Designing a nanobody against a Tox-URI2 domain protein

Our target is a Tox-URI2 domain-containing protein from Bacillales. The site is a helical face rich in basic residues, together with an aromatic loop at the C-terminus.

The target sequence is: MNHGYEIYTKSGGKKNVVKVGISAGRLNKNGSSRRANKQVRKWNKQAGYEKYKSRVVQKKLKGRSKALRWEQGHVNRVYLKKAKLNKHRRPTPQKWRWY

The starting nanobody is: QVQLQESGGGLVQAGGSLRLSCAASGNLDDFAVAGWYRQAPGKERELVAGIITGGSTGYADSVKGRFTISRDNAKNTVYLQMNSLKPEDTAVYYCAVSWTLTSVRPSDMDYWGQGTQVTVSS

Predicted structure:
């Protein structure tokens, strides 16, 4: 059972998604992602302040194929909404095509 | 778990109009793709019209200029306005949504409605 998450920044009230990820790990009791929180703590330590936040976007992604499909689709979605994805490596955003 | 309920189908004379509605039990803002599909007897289910997050729309060539898809997120409803109906538009019409922005292929849609019959008489 997998979950999908975002890591983002907010500056002047404007949200920017910097990374999309998936994890097979358990959620914390408050519904947050252990994997995302670990990455956020690391990046905030490097930044010297609370720059990054995370949220779980999708729960109960059964199996790796479904999780990977969600990850690609969500990357495409936030890219369409002009997210910079400036800490994201894979998968690469795809332009939407109707055919 | 999401449920979709189509309404607005029926019998109509050629040249007439119908408006289909698809009410979602979940929050439509969570879905990246919504679409209307149709299936005539003996044929494969085909995309009629789709709408994605951000508002971009796409239409089958056979319905361009006659059909309009729209969504109202406040009402959790997707609409298909069908004008200048032809006998060839006779089919069961299905509403579908996907939470991922990957494709409009029927196999990539996550939830389907039960369908509503549209019959266009000459």
């Amino acid at each position: 059972m997998n979950h999908g998450y975002e890591i983002y920044t907010k500056s002047g009230g404007k949200k920017n998604v910097v990374k999309v990820g998936i994890s097979a790990g358990r959620l914390n009791k408050n519904g947050s992602s252990r994997r995302a929180n670990k990455q956020v703590r690391k990046w905030n330590k490097q930044a010297g302040y609370e720059k990054y936040k995370s949220r779980v976007v999708q729960k109960k992604l059964k199996g790796r194929s479904k999780a990977l499909r969600w990850e690609q689709g969500h990357v495409n979605r936030v890219y369409l909404k002009k997210a910079k994805l400036n800490k994201h490596r894979r998968p690469t955003p795809q332009k939407w095509r109707w055919y | 778990q999401v449920q979709l309920q189509e309404s607005g189908g029926g019998l109509v004379q050629a040249g007439g109009s119908l408006r289909l509605s698809c009410a979602a039990s979940g929050n439509l803002d969570d879905f990246a793709v919504a679409g209307w599909y149709r299936q005539a007897p003996g044929k494969e289910r085909e995309l009629v019209a789709g709408i994605i997050t951000g508002g971009s729309t796409g239409y089958a060539d056979s319905v361009k200029g006659r059909f309009t898809i729209s969504r109202d997120n406040a009402k959790n409803t997707v609409y298909l306005q069908m004008n200048s109906l032809k006998p060839e538009d006779t089919a069961v019409y299905y509403c579908a949504v996907s939470w991922t922005l990957t494709s409009v292929r029927p196999s990539d849609m996550d939830y389907w409605g039960q369908g509503t019959q549209v019959t266009v008489s000459s």

Residues are numbered sequentially along each chain, without an antibody numbering scheme. The structures here are modeled, so every effect on binding is a prediction.

The target's helical face runs from Arg69 to Lys81, and its loop displays Trp96 and Trp98. At the start, the nanobody's CDR1 reaches Arg77 and Trp96, CDR2 meets Arg77 and both tryptophans, and CDR3 spans helix and loop. Each round makes substitutions in the best nanobody so far, which we call the parent.

We begin with G50I and D108W. Gly50 in CDR2 grazes the target's Trp98, and Asp108 in CDR3 grazes its Arg69. The variant is a poorer predicted binder than the parent. It has no reliable bound structure, so we can only suspect that the added bulk fits badly.

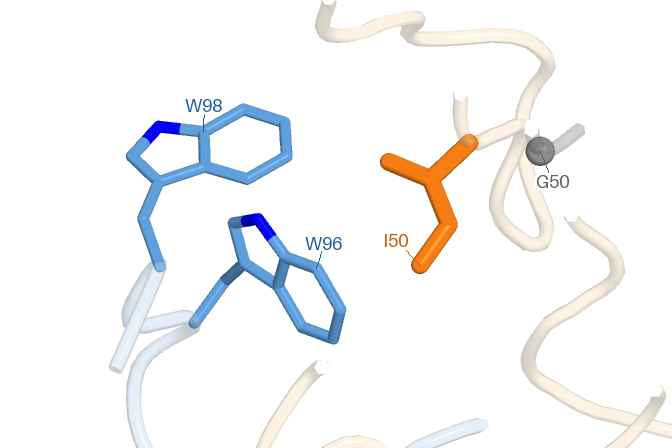
G50I is shown near target Trp96 and Trp98, with the old side chain gray, the new one orange and target residues blue. Dashes in these pictures mark polar contacts in a single prediction; the discussion ignores those that don't recur across predictions.

Next come I52P and L101M. Ile52 in CDR2 rests on the target's Trp96 and Trp98. Leu101 in CDR3 lies against target Asn76, Arg77 and Trp96, with a backbone hydrogen bond to Asn76. This pair underperforms in silico and cannot be placed with confidence. Proline may distort CDR2, or flexible methionine may fit less snugly than leucine.

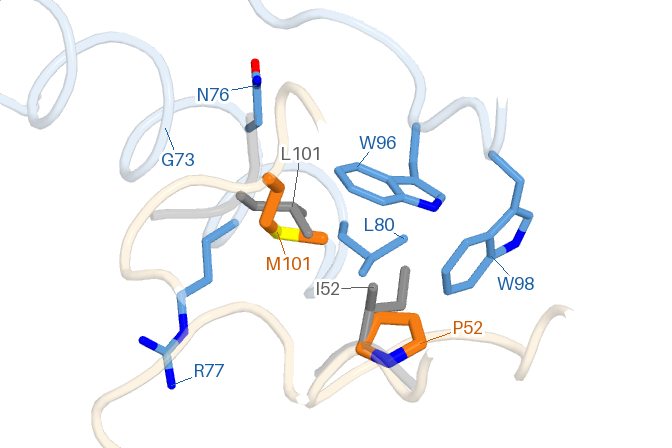
L101M and I52P are overlaid on the parent's pose, near target Asn76, Arg77, Trp96 and Trp98.

Round three combines G50A, beside target Trp98, with T100S. Thr100 in CDR3 both touches and hydrogen-bonds to target Arg69. We get a poorer predicted binder, with an uncertain pose. Serine keeps the hydroxyl, so the cost may lie in the methyl group removed there, or the one added at position 50.

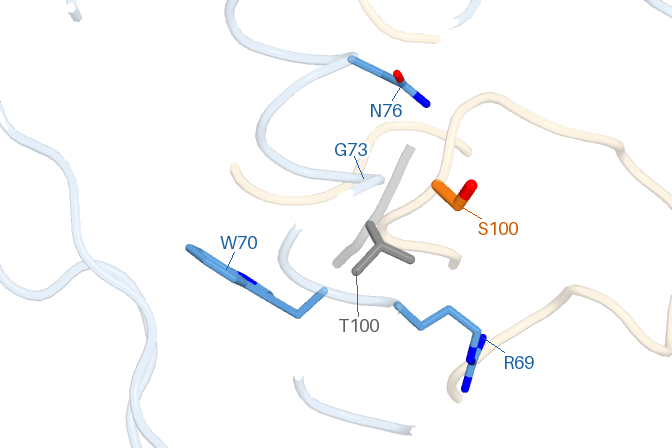
T100S appears with target Arg69, Trp70, Gly73 and Asn76.

G50S and I51V alter neighboring CDR2 residues, both in faint contact with target Trp98. The result underperforms the parent in silico. No dependable pose emerges to explain why such modest changes matter.

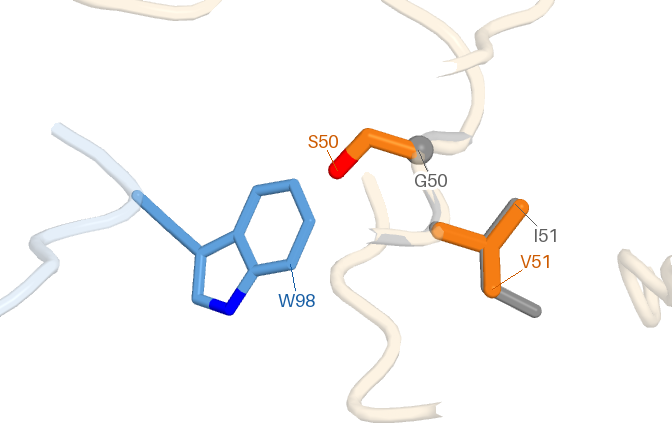
G50S and I51V are laid onto the parent's pose beside target Trp98.

Now consider D29S and T102L. Asp29 in CDR1 brushes target Arg77, while Thr102 in CDR3 skims target Arg69, Gly73 and Trp96. This variant is a better predicted binder and becomes the parent. Leu102 settles against the target's Arg69 and Gln72, perhaps because it reaches the nonpolar stems of those side chains, while Ser29 stays peripheral. Nearby, binder Trp99 and Leu101 gain backbone hydrogen bonds to target Arg77 and Gly73, respectively, although binder Asp110 loses its salt bridge to Arg69. The contacts point toward Leu102, but the substitutions are not tested separately.

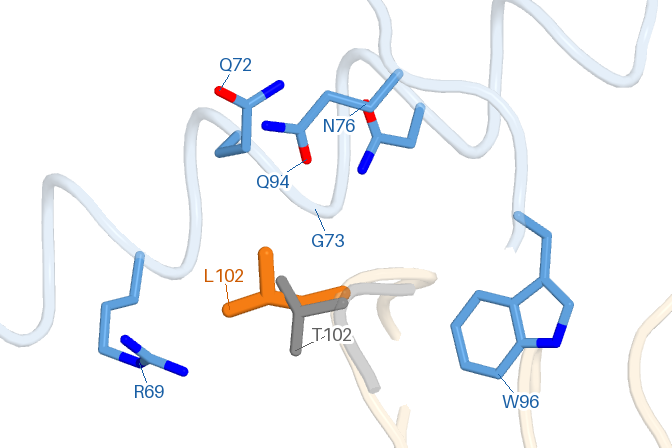
T102L is shown among target Arg69, Gln72, Gly73 and Trp96.

On this parent we try I52L and D108G. Ile52 contacts the target's loop tryptophans, and Asp108 now forms a salt bridge with its Arg69. In silico, the pair underperforms. Leu52 still meets both tryptophans, but Gly108 offers Arg69 only a backbone hydrogen bond. The pose shifts, and binder Asp30 and Trp99 lose their backbone hydrogen bonds to target Arg77. Either the lost charge or the altered branching could be responsible.

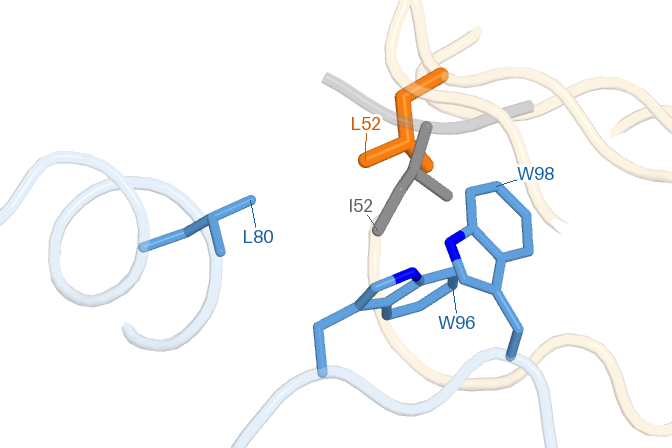
I52L is drawn with target Leu80, Trp96 and Trp98.

Round seven brings T53W, S103F and D108E. Thr53 in CDR2 lightly touches target Leu80 and Lys81, Ser103 in CDR3 grazes target Trp96, and Asp108 pairs with target Arg69. The variant is a far poorer predicted binder, with no trustworthy pose. The new aromatic rings may crowd the interface, and glutamate, though still negative, has a different reach.

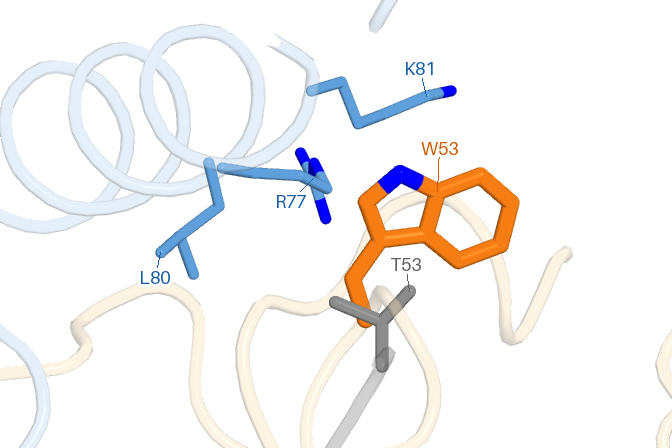
T53W appears beside target Arg77, Leu80 and Lys81.

With A32S and G50V, we change a CDR1 alanine that leans on target Arg77 and the glycine near target Trp98. This design underperforms badly in silico, and its placement is unresolved. Position 50 may have little room for a side chain, though the new hydroxyl at 32 could also contribute.

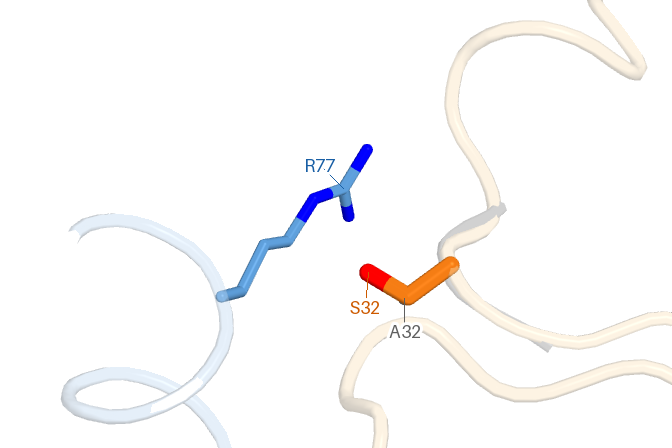
A32S is overlaid on the parent's pose next to target Arg77.

A32Y, G50L and G58I revisit those two positions and add Gly58, another CDR2 residue at the edge of target Trp98. The outcome is a much poorer predicted binder. Without a reliable structure, crowding is only a guess, but all three residues grow considerably.

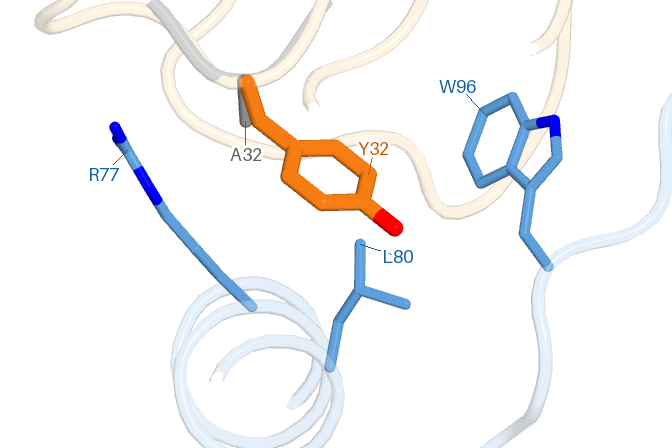
A32Y is laid onto the parent's pose with target Arg77, Leu80 and Trp96.

In round ten we have L101V and S103N. Leu101 nestles among the target's Asn76, Arg77, Leu80 and Trp96, whereas Ser103 only brushes Trp96. The variant underperforms by a wide margin in silico and finds no convincing pose. Valine may be too short to span helix and loop as leucine does.

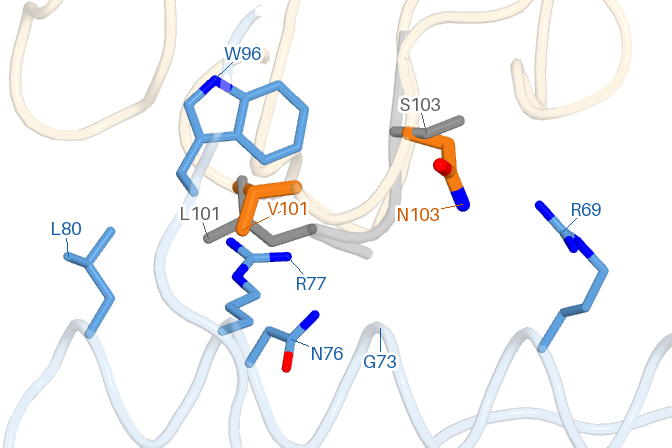
L101V and S103N are overlaid on the parent's pose, near target Asn76, Arg77, Leu80 and Trp96.

Then come G50I, W99D and L102Y. Gly50 borders target Trp98, Trp99 has a backbone hydrogen bond to target Arg77, and Leu102 lies on target Arg69 and Gln72. Together they give a far poorer predicted binder. Its contacts are uncertain, and with three drastic changes we cannot assign the blame.

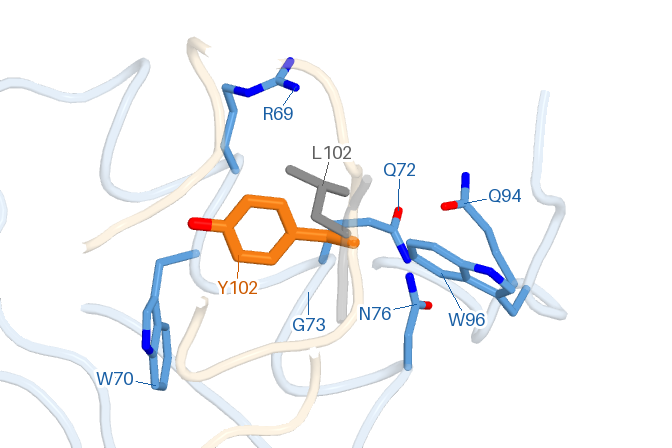
L102Y is laid onto the parent's pose, with target Arg69, Trp70, Gln72 and Gly73.

G50H and S56Q both lie in CDR2 by the target's Trp98, which Gly50 grazes and Ser56 hydrogen-bonds. In silico this pair greatly underperforms, leaving no clear pose. Histidine may not fit, and the longer glutamine may miss serine's hydrogen bond.

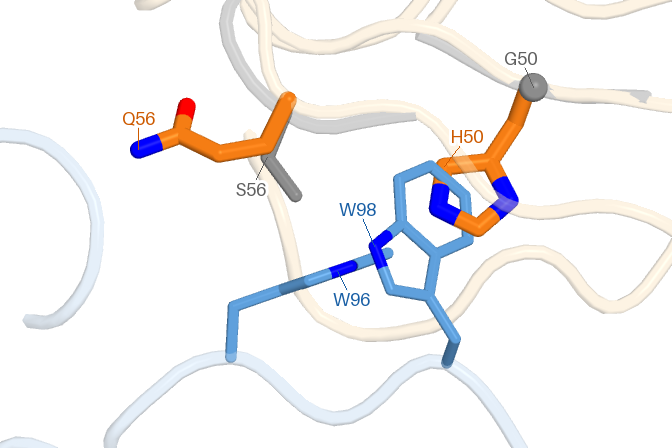
S56Q and G50H are overlaid on the parent's pose beside target Trp96 and Trp98.

Round thirteen pairs G58D, at the fringe of target Trp98, with L102V, where leucine meets target Arg69 and Gln72. This is a much poorer predicted binder that cannot be reliably positioned. Valine is shaped like the original threonine and may lose leucine's reach, while aspartate may be costly against an aromatic ring.

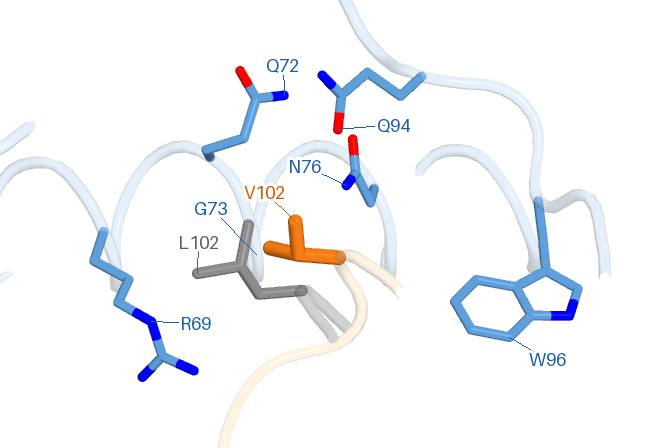
L102V is shown with target Arg69, Gln72, Gly73 and Trp96.

We turn to G54D and T100L. Gly54 in CDR2 has no consistent target contact, and Thr100 now sits against target Trp70, Gly73 and His74. The variant far outperforms the parent in silico, and both substitutions carry forward. Leu100 lies against target Arg69 and Trp70, while binder Asp54 and Ile52 both pick up target Leu80. The backbone hydrogen bonds from binder Trp99 to target Arg77 and binder Leu101 to target Gly73 disappear, so better packing plausibly outweighs them. Leucine suits an aromatic face and an arginine stem, though either substitution could drive the gain.

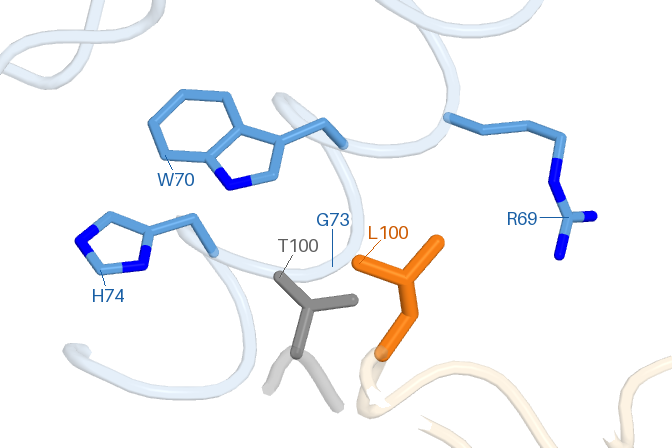
T100L appears among target Arg69, Trp70, Gly73 and His74.

Next are S29D and L101Q. Ser29 skims target Arg77, and Leu101 contacts target Asn76, Arg77, Leu80 and Trp96. We get a far poorer predicted binder. Asp29 gains a backbone hydrogen bond to Arg77, and Gln101 keeps most of leucine's contacts but loses Leu80. The likely cost is a polar amide in a spot that favors hydrocarbon.

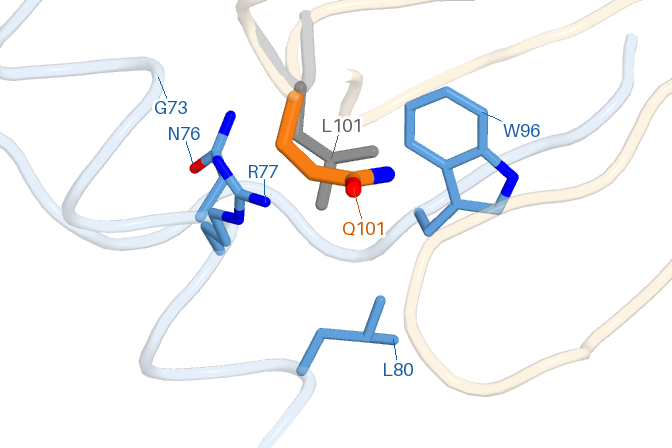
L101Q is drawn with target Asn76, Arg77, Leu80 and Trp96.

G58D and L101I change the glycine skirting target Trp98 and that same leucine between the target's helix and loop. The design underperforms severely in silico, with no dependable pose. Isoleucine is also hydrophobic, so shape may matter at 101, but Asp58 could equally explain the loss.

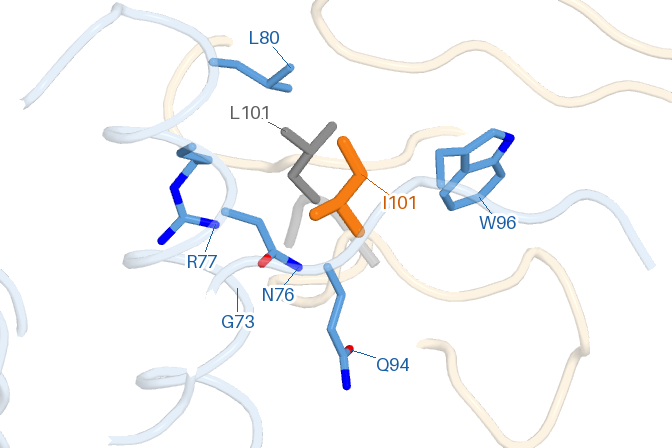
L101I is shown near target Asn76, Arg77, Leu80 and Trp96.

Round seventeen combines A32G, G58S and W99P. In this parent, Ala32 and Trp99 only brush target Arg77, and Gly58 only brushes target Trp98. The trio outperforms in silico and becomes the parent. Ser58 now rests against Trp98, Pro99 has a backbone hydrogen bond to Arg77, and Gly32 remains marginal. Binder Thr53 gains target Lys81, and binder Leu100 adds target Gly73 and His74. Serine may fill a small gap and proline may steady CDR3, but their contributions cannot be separated from that of Gly32.

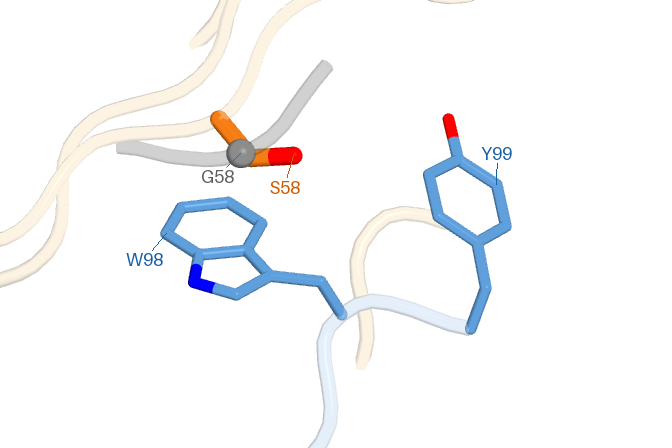
G58S appears beside target Trp98 and Tyr99.

Now take S58Y and L100W. Ser58 touches target Trp98, and Leu100 covers target Arg69, Trp70, Gly73 and His74. This variant is a poorer predicted binder. Tyr58 keeps the Trp98 contact, while Trp100 reaches target Lys66 but gives up Gly73 and His74. Binder Leu101 also loses the backbone hydrogen bond to Gly73 that the parent has regained, suggesting that the large ring eases CDR3 away from the helix.

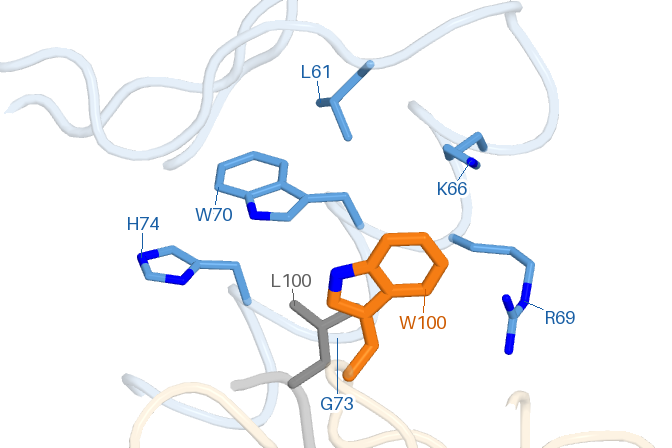
L100W is shown with target Lys66, Arg69, Trp70, Gly73 and His74.

The best design overall comes from round seventeen and carries D29S, A32G, G54D, G58S, W99P, T100L and T102L. It is a far better predicted binder than the starting nanobody, with a confidently modeled interface.

Its sequence is: QVQLQESGGGLVQAGGSLRLSCAASGNLSDFGVAGWYRQAPGKERELVAGIITDGSTSYADSVKGRFTISRDNAKNTVYLQMNSLKPEDTAVYYCAVSPLLLSVRPSDMDYWGQGTQVTVSS

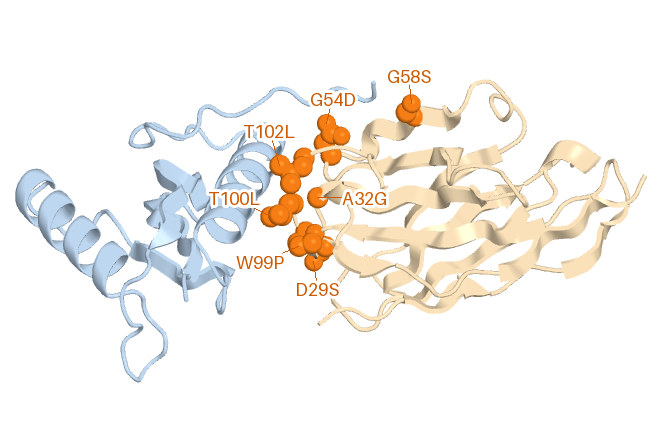
The whole final complex shows the target in pale blue and the binder in pale orange, with side chains that differ from the start as orange spheres.

So what does this target want? The predictions favor three consecutive CDR3 leucines along its helix. Leu100 covers target Arg69, Trp70, Gly73 and His74, Leu101 bridges target Asn76, Arg77, Leu80 and Trp96, and Leu102 meets target Arg69, Gln72 and Gly73. Backbone hydrogen bonds from binder Pro99, Leu101 and Asp108 support this packing, and the acidic binder Asp110 again pairs with target Arg69.

At the target's loop tryptophans, the predictions favor the binder's aliphatic Val33, Ile52 and Val104, with a small serine at 58 and glycine at 50. Binder Thr53 and Asp54 extend the interface to target Lys81 and Leu80.

Because substitutions always come in groups, what to avoid is an inference. Still, every variant replacing binder Gly50, Ile52 or Leu101 underperforms in silico, as does every one that adds a large aromatic or puts aspartate at 58. Above all, the models favor medium-sized hydrophobic side chains on the helix and small residues around the rim of the target's Trp98.